Q: The site on this target, a B-like cyclin from Pentapetalae, has a single tryptophan, a broad aromatic surface for a binder to cover. Here are the two chains.
Target: MIYTTIDTFYLTDQQLTNSPSRKDGIDEATETTLRIYGCDLIQESGILLRLPQAVIATAQVLFHRFYCKKSFAQFNVKKVAASCVWLASKLEENPRKARQVLIIFHRMECKRENLPMEYLDFYSKV
Starting binder: QKERVEILIARMRELAKKTGNPEVAKLLESLADEVERESDDDEDRELFAIAFPIILAVLPPFPPQ

Modelled complex:
Amino acid sequence: MIYTTIDTFYLTDQQLTNSPSRKDGIDEATETTLRIYGCDLIQESGILLRLPQAVIATAQVLFHRFYCKKSFAQFNVKKVAASCVWLASKLEENPRKARQVLIIFHRMECKRENLPMEYLDFYSKV
Amino acid sequence: QKERVEILIARMRELAKKTGNPEVAKLLESLADEVERESDDDEDRELFAIAFPIILAVLPPFPPQ
């Protein structure tokens, strides 16, 4: 199984090996971990925001496509994920307020305090 | 920091006028409206400030031909 139904659905092996993150020195394992982590944040926040699965899927697509063109070293995963959720809601005409999205991400951060330190280094604040 | 916010709003509205894609124009105007309405909350502004480069990266330069 070379692709999961969620975390790598929209990306080929070529896109992962040629990403801007790889050019910034972030290895493949770290980039894959960050992509899975970001998609988990989007999924969980979308459920908590009561967004339809179609909106959640759109946010995950925006997230993956963004990081095909931008580096994880330059753009914080949590902040990009939150902005993707907000944008996807607007794009699918099922909007949530920016404050609602941020509150949900804050609650999730409290729950995820046990994340490994290498992942926490990408958090600053939303 | 107000100067940065006003520059960001102006860029969003300018791009909305230049794009030929009505969905992108609508999104950019909505984003500019949100930034303007919430201009005194740093966290909301940061969310919007990141949303703009996401739009640019996912929906590259437009004018359509």
């Amino acid at each position: 199984m070379i692709y999961t139904t969620i975390d790598t659905f929209y990306l080929t092996d070529q896109q992962l090996t040629n990403s801007p993150s790889r050019k910034d020195g972030i290895d493949e394992a770290t980039e894959t971990t960050l992509r899975i982590y970001g998609c988990d944040l989007i999924q969980e926040s979308g459920i908590l925001l009561r967004l339809p699965q179609a909106v959640i899927a759109t946010a995950q697509v925006l997230f993956h496509r963004f990081y095909c063109k931008k580096s994880f070293a330059q753009f914080n995963v949590k902040k990009v994920a939150a902005s993707c959720v907000w944008l996807a809601s607007k794009l699918e005409e099922n909007p949530r307020k920016a404050r609602q999205v941020l509150i949900i991400f804050h609650r999730m951060e409290c729950k995820r305090e046990n994340l490994p330190m290498e992942y926490l280094d990408f958090y600053s604040k939303v | 920091q107000k100067e940065r916010v006003e520059i960001l709003i102006a860029r969003m509205r300018e791009l909305a006028k230049k794009t030929g894609n009505p969905e992108v124009a609508k999104l950019l105007e909505s984003l500019a409206d949100e930034v303007e309405r919430e201009s005194d909350d740093d966290e909301d502004r940061e969310l919007f400030a990141i949303a703009f480069p996401i739009i640019l990266a996912v929906l590259p330069p437009f004018p359509p031909q």
What lies around that tryptophan, and how does the binder meet it?

A: It is W86. Near it the target offers greasy residues (L62, F66, L87, L91, A98, L102) and basic ones (K69, K79, K90, R99). The binder, a 65-residue minibinder, answers with its second and third helices: L31, E34, L47, F48 and A51 all reach W86. No assay stands behind any of this; structures and binding effects alike are a model's predictions. Edits are carried forward only when the design is predicted to beat the best design so far.

Q: Take E43A, I50T and A51G, all on binder helix 3. E43 sits near the target's L102, I50 packs against K79, V80 and S83, and A51 against W86 and L87. What is the predicted binding consequence?

A: Much reduced binding is predicted. The model no longer places the binder confidently, so there are no new contacts to read. Threonine and glycine offer less greasy surface than isoleucine and alanine, which may contribute, but the three edits can't be separated.

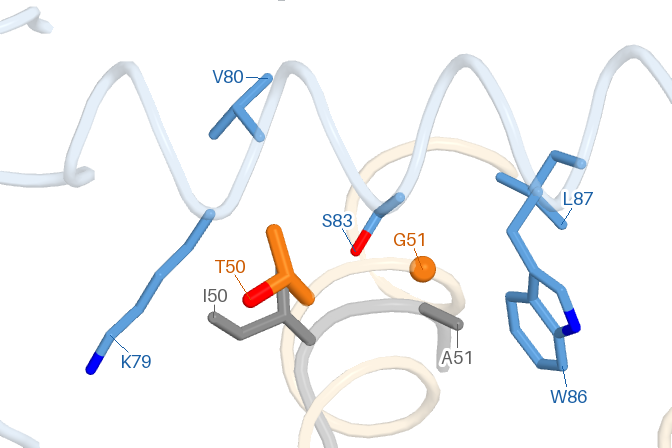
I50T and A51G, with the old side chains in gray, the new ones in orange and target residues K79, V80, S83, W86 and L87 in blue. Each close-up shows one of several predicted models, with close polar atoms joined by dashes; the text follows the consensus of the predictions, so the two can differ.

Q: Next, L27V and S30Y on helix 2 with E46F on helix 3. L27 packs on the target's L87, S30 hydrogen-bonds to K90, and E46 forms a salt bridge with K79. If I drop this design, do I miss a better predicted binder?

A: No, drop it; binding is expected to fall sharply, and the predicted pose is lost. One likely factor is that phenylalanine can't replace the negative charge that E46 sets against K79.

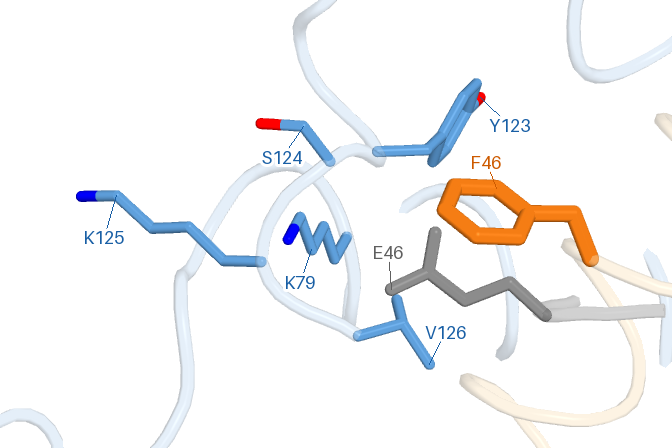
E46F, drawn with target residues K79, Y123 and K125.

Q: How would predicted binding shift with L27I, E46D and I55M? In the best design so far, L27 and I55 both pack on the target's L87, and E46 pairs with K79.

A: It would probably weaken a great deal. Yet D46 keeps the modelled salt bridge to K79, M55 still packs on L87, and I27 moves to L91. These contacts don't explain so large a predicted loss.

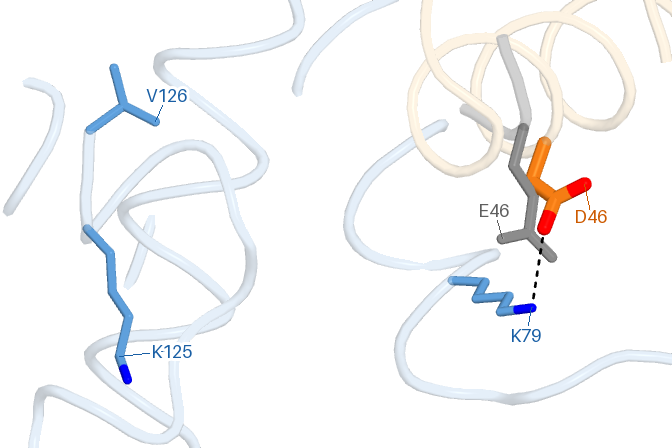
E46D, drawn with target residues K79, K125 and V126.

Q: Now L27M, E34Y and E46K. L27 covers the target's L87, E34 packs on W86 and pairs with K90, and E46 pairs with K79. Is the design predicted to be weaker or stronger than the best design so far?

A: Much weaker, most likely, with no pose the model trusts. K46 would put a positive charge where the target already has K79, and Y34 gives up the charge that pairs with K90. Either could hurt.

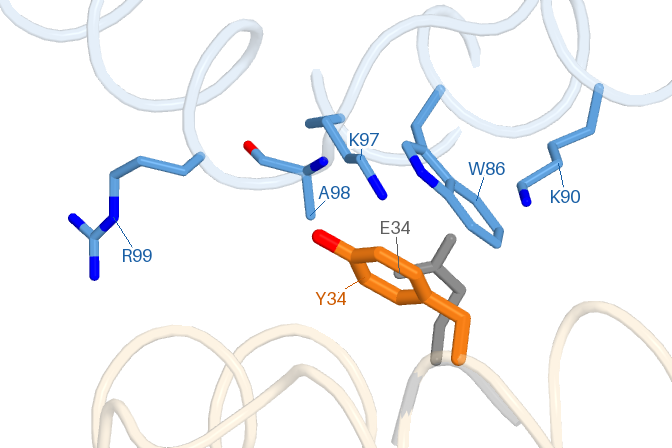
E34Y, laid onto the earlier design's pose, with target residues W86, K90 and A98.

Q: What would F48M and I55T do together? Both are on helix 3: F48 packs on the target's W86 and A98, I55 on L87.

A: Reduced binding is predicted, a plain loss. M48 keeps W86 but loses A98, and T55 hardly reaches L87. The likely reason is lost greasy contact, though the two edits aren't told apart.

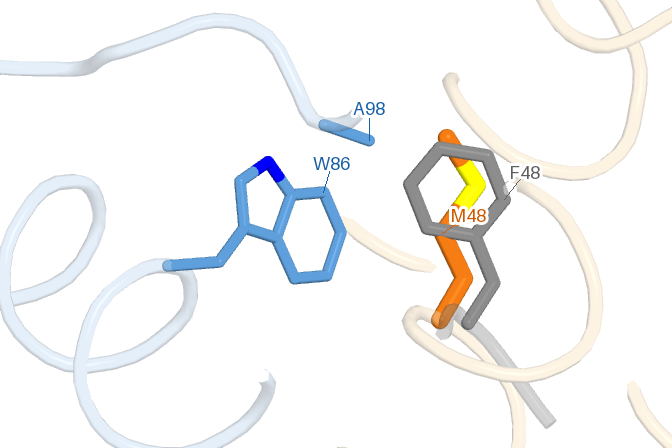
F48M, drawn with target residues W86 and A98.

Q: L31Y, F48W and I50W all bring in larger aromatics. L31 packs on the target's W86, F48 on W86 and A98, and I50 on K79, V80 and S83. Is the design worth keeping?

A: No; predicted binding declines heavily and the confident pose disappears. The new side chains may simply be too bulky for the space the old ones fill.

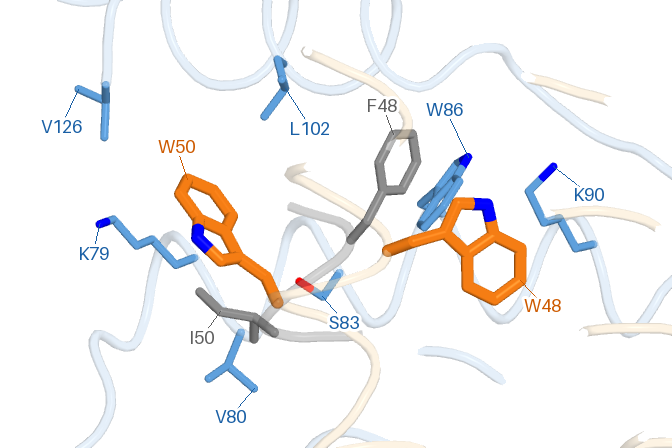
F48W and I50W, drawn with target residues K79, V80, S83 and W86.

Q: How would predicted binding shift with Q1G and D44L? Q1 has no steady contact with the target; D44, on helix 3, forms a salt bridge with R99.

A: It would probably strengthen, so both edits are carried forward. L44 now packs on the target's A98, R99 and L102, while the binder's E38 takes up a salt bridge with R99. The gain plausibly comes from adding greasy contact without leaving R99 unpaired. G1 still touches nothing.

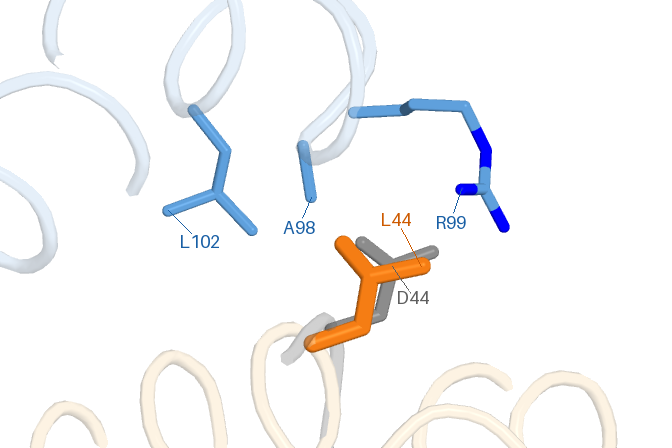
D44L, drawn with target residues A98, R99 and L102.

Q: On that new best design, try E34I, E43F and I50V. E34 pairs with the target's K90, E43 hydrogen-bonds to H106, and I50 packs on K79, V80 and S83. Is the prediction stronger or weaker?

A: Much weaker, most likely. I34 packs on W86, F43 packs on R99, and V50 keeps K79 and V80 but not S83. The edits exchange two acids for greasy side chains, which probably leaves K90 without its charge partner.

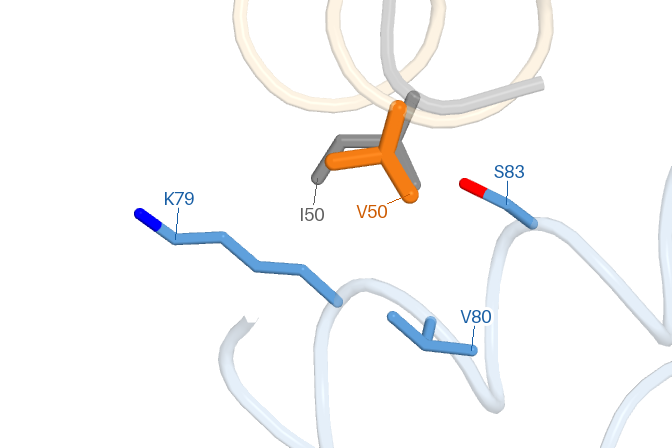
I50V, drawn with target residues K79, V80 and S83.

Q: What is the predicted consequence of D41T with L47F? D41, in the loop before helix 3, pairs with the target's R99. L47 packs on A82, W86, A98 and L102, and its backbone hydrogen-bonds to S83.

A: Essentially unaltered binding is predicted, so the best design stays. T41 has no steady contact. F47 still packs on A82, S83, W86 and A98, but the backbone bond and L102 are lost. The pose shifts, and the binder's E34 gains contacts with W86 and K97, which may offset the losses.

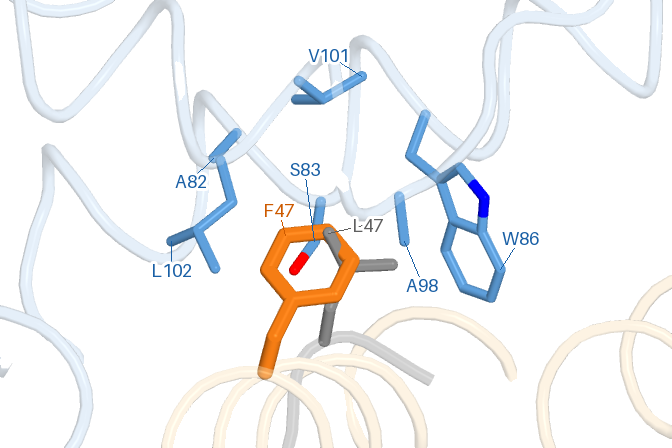
L47F, drawn with target residues A82, S83, W86, A98 and L102.

Q: Should S30D, L31V and E36K be dropped? All are on helix 2: S30 hydrogen-bonds to the target's K90, L31 packs on W86, and E36 touches nothing steadily.

A: No, keep them; the design is predicted to bind better and becomes the best so far. D30 sits close to K90, where its negative charge should be welcome. V31 packs on both W86 and K90, and the binder's E34 gains hydrogen bonds to W86 and to the backbone of A98. K36 stays out of contact. Which edit matters most isn't resolved.

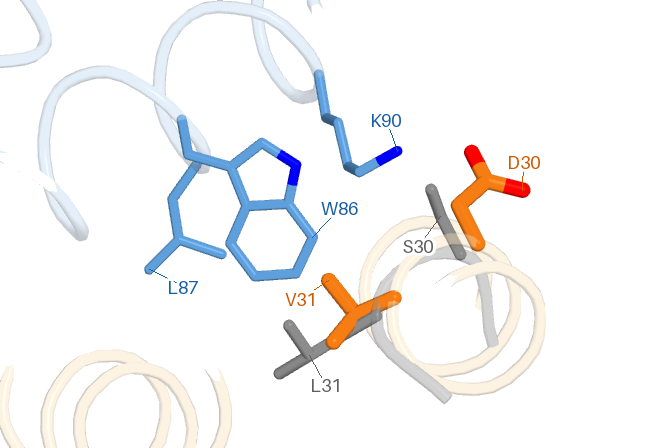
S30D and L31V, with the old binder laid onto the new pose, and target residues W86, L87 and K90.

Q: How would predicted binding shift with E38L, L44Q and I54L? E38 pairs with the target's R99, L44 packs on A98, R99 and L102, and I54 packs on F66, S83 and L87.

A: It would likely weaken by a large margin. L38 has no steady contact, and Q44 only grazes R99 and L102. L54 actually touches more, adding L62 and C84, but the pose shifts and E34 loses its hydrogen bonds. Losing the acid that pairs with R99 is a plausible part of the cause.

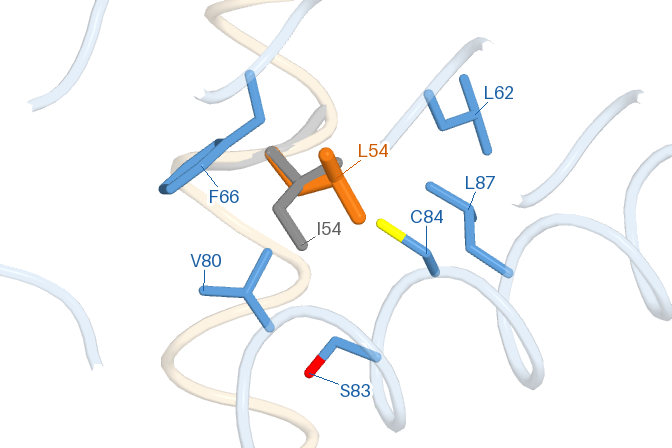
I54L, drawn with target residues L62, F66, S83, C84 and L87.

Q: Are R4E, E38D and D41T together predicted to give weaker or stronger binding than the best design so far? R4, on helix 1, touches nothing steadily; E38 pairs with the target's R99; D41 lies at the edge of R99 and V126.

A: Stronger, most likely, so all three are carried forward. D38 keeps the salt bridge with R99, T41 still grazes R99, and E4 remains out of contact. The binder's L47 also regains A98. These small changes don't clearly explain the predicted gain.

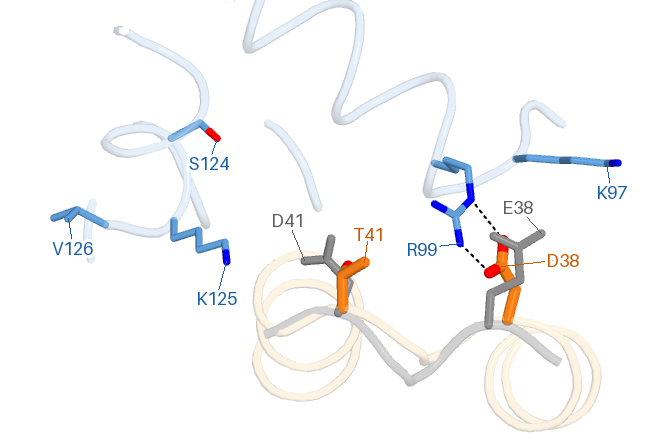
E38D and D41T, drawn with target residues K97, R99 and V126.

Q: Summarise L47N with A51G for me. L47 packs on the target's A82, S83, W86, A98 and L102 and has a backbone hydrogen bond to S83; A51 packs on W86 and L87.

A: Reduced binding is predicted. N47 keeps the backbone bond and adds a side-chain one to S83, but packs only on L102. G51 merely brushes S83, W86 and L87. Less greasy contact is the likely reason, with the blame still shared.

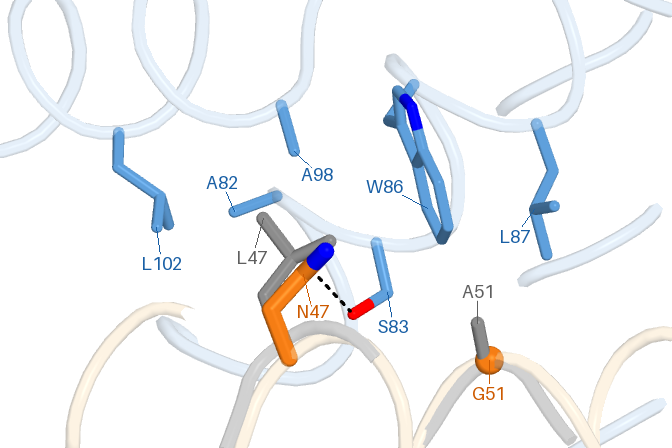
L47N and A51G, drawn with target residues S83, W86, L87 and L102.

Q: And E34Q, I54V and I55V: would dropping them cost a better predicted binder? E34 pairs with the target's K90 and also bonds to W86 and the backbone of A98. I54 packs on F66, S83, C84 and L87, and I55 on L87.

A: No, drop them; binding is expected to decline strongly. Q34 only packs on W86. V54 trades S83 for L62, and V55 stays on L87. Since glutamine is uncharged, the lost pairing with K90 is a reasonable suspect.

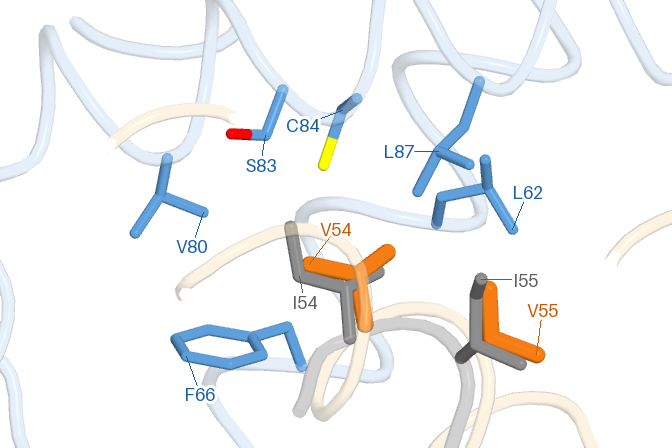
I54V and I55V, drawn with target residues L62, F66, S83, C84 and L87.

Q: How would predicted binding shift with E43A, L47N and P64A? E43 just grazes the target's L102, L47 has the broad packing described before, and P64 touches nothing steadily.

A: It would probably not shift. A43 still grazes L102 and A64 stays clear. N47 again packs only on L102 while bonding to S83 through both backbone and side chain, which may make up for the lost packing. This also makes A51G the likelier culprit in the earlier pairing with L47N.

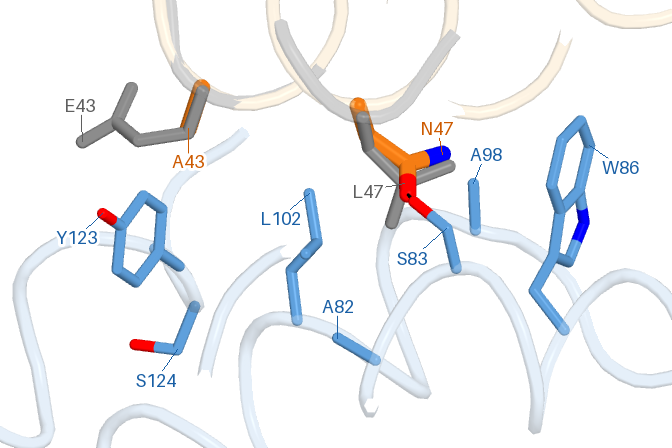
E43A and L47N, drawn with target residues S83, W86, A98 and L102.

Q: L47N returns with A16R and P53A. A16, on helix 1, has no steady contact; P53, on helix 3, lies at the edge of the target's F66 and F75. Is the prediction stronger or weaker?

A: Probably neither; the prediction is roughly equal. N47 makes the same contacts as before, R16 touches nothing, and A53 stays at the edge of F66 and F75. The binder's A57 now packs on F66, a small addition.

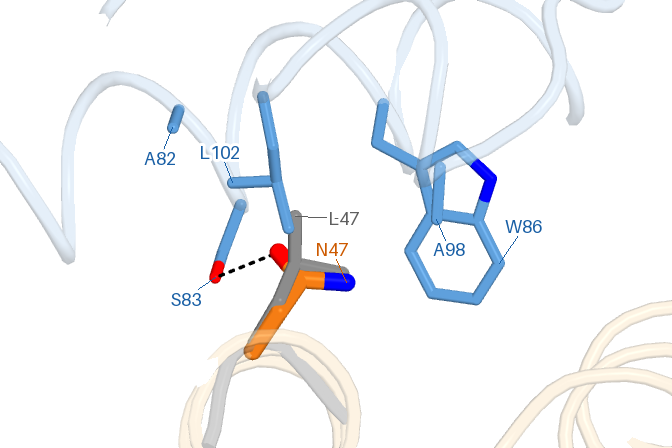
L47N, drawn with target residues A82, S83, W86, A98 and L102.

Q: What if A16R and P53A are joined by P64A, leaving L47 alone? None of the three old residues has more than a grazing contact with the target.

A: Unaltered binding is predicted. R16 and A64 stay out of contact, and A53 remains at the edge of F66 and F75. A57 gains F66, while V31 loses K90 and L59 loses L91. Little changes where the edits fall, which fits the flat result.

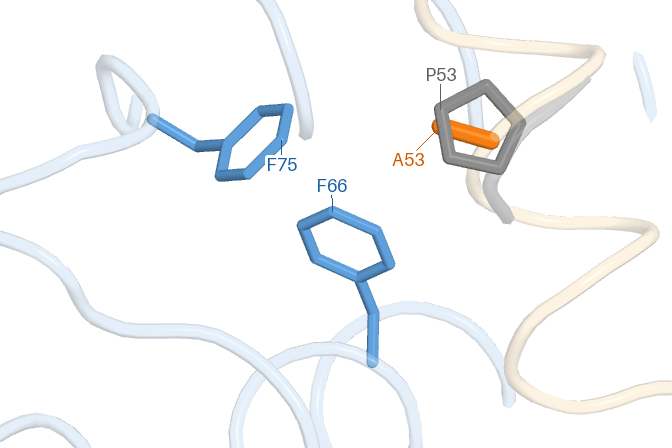
P53A, drawn with target residues F66 and F75.

Q: Which design stands as the overall best, then?

A: The one that took on R4E, E38D and D41T, on top of Q1G, D44L, S30D, L31V and E36K. It is predicted to bind far better than the start.
Final binder: GKEEVEILIARMRELAKKTGNPEVAKLLEDVADEVKRDSDTDELRELFAIAFPIILAVLPPFPPQ

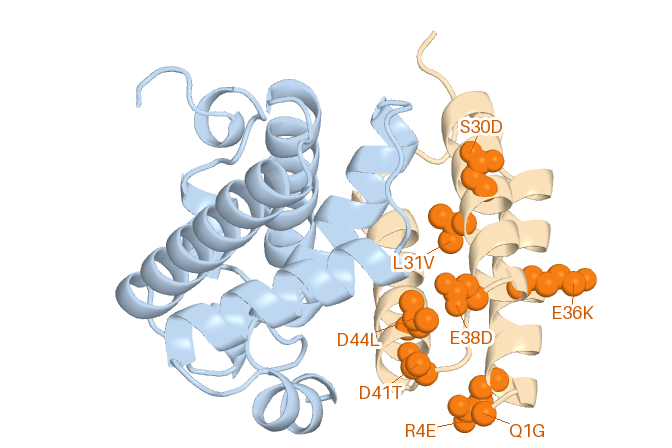
The whole final complex, with the target in pale blue, the binder in pale orange and the side chains that differ from the start as orange spheres.

Q: What does this target want from a binder?

A: The predictions favor a greasy core edged with acids. On helix 3, F48, I50, A51, I54 and I55 cover W86, L87, V80 and F66 of the target. Every replacement tried there sat in a design predicted to be worse, so keep them, though most were tested in company; the case against glycine at 51 is the clearest. L27 on helix 2 deserves similar caution. Position 44 favors leucine over an acid or glutamine, and position 31 seems to suit a compact valine better than tyrosine.

Around that core, keep acids facing the bases: E34 toward K90, E46 toward K79, D38 toward R99. Avoid neutral side chains there, and a lysine at 46. An acid at 30, near K90, also looks favorable. Position 47 is more forgiving, since phenylalanine and asparagine each came out about level in some designs. Positions 16, 53 and 64 appear free to vary, at least as tested.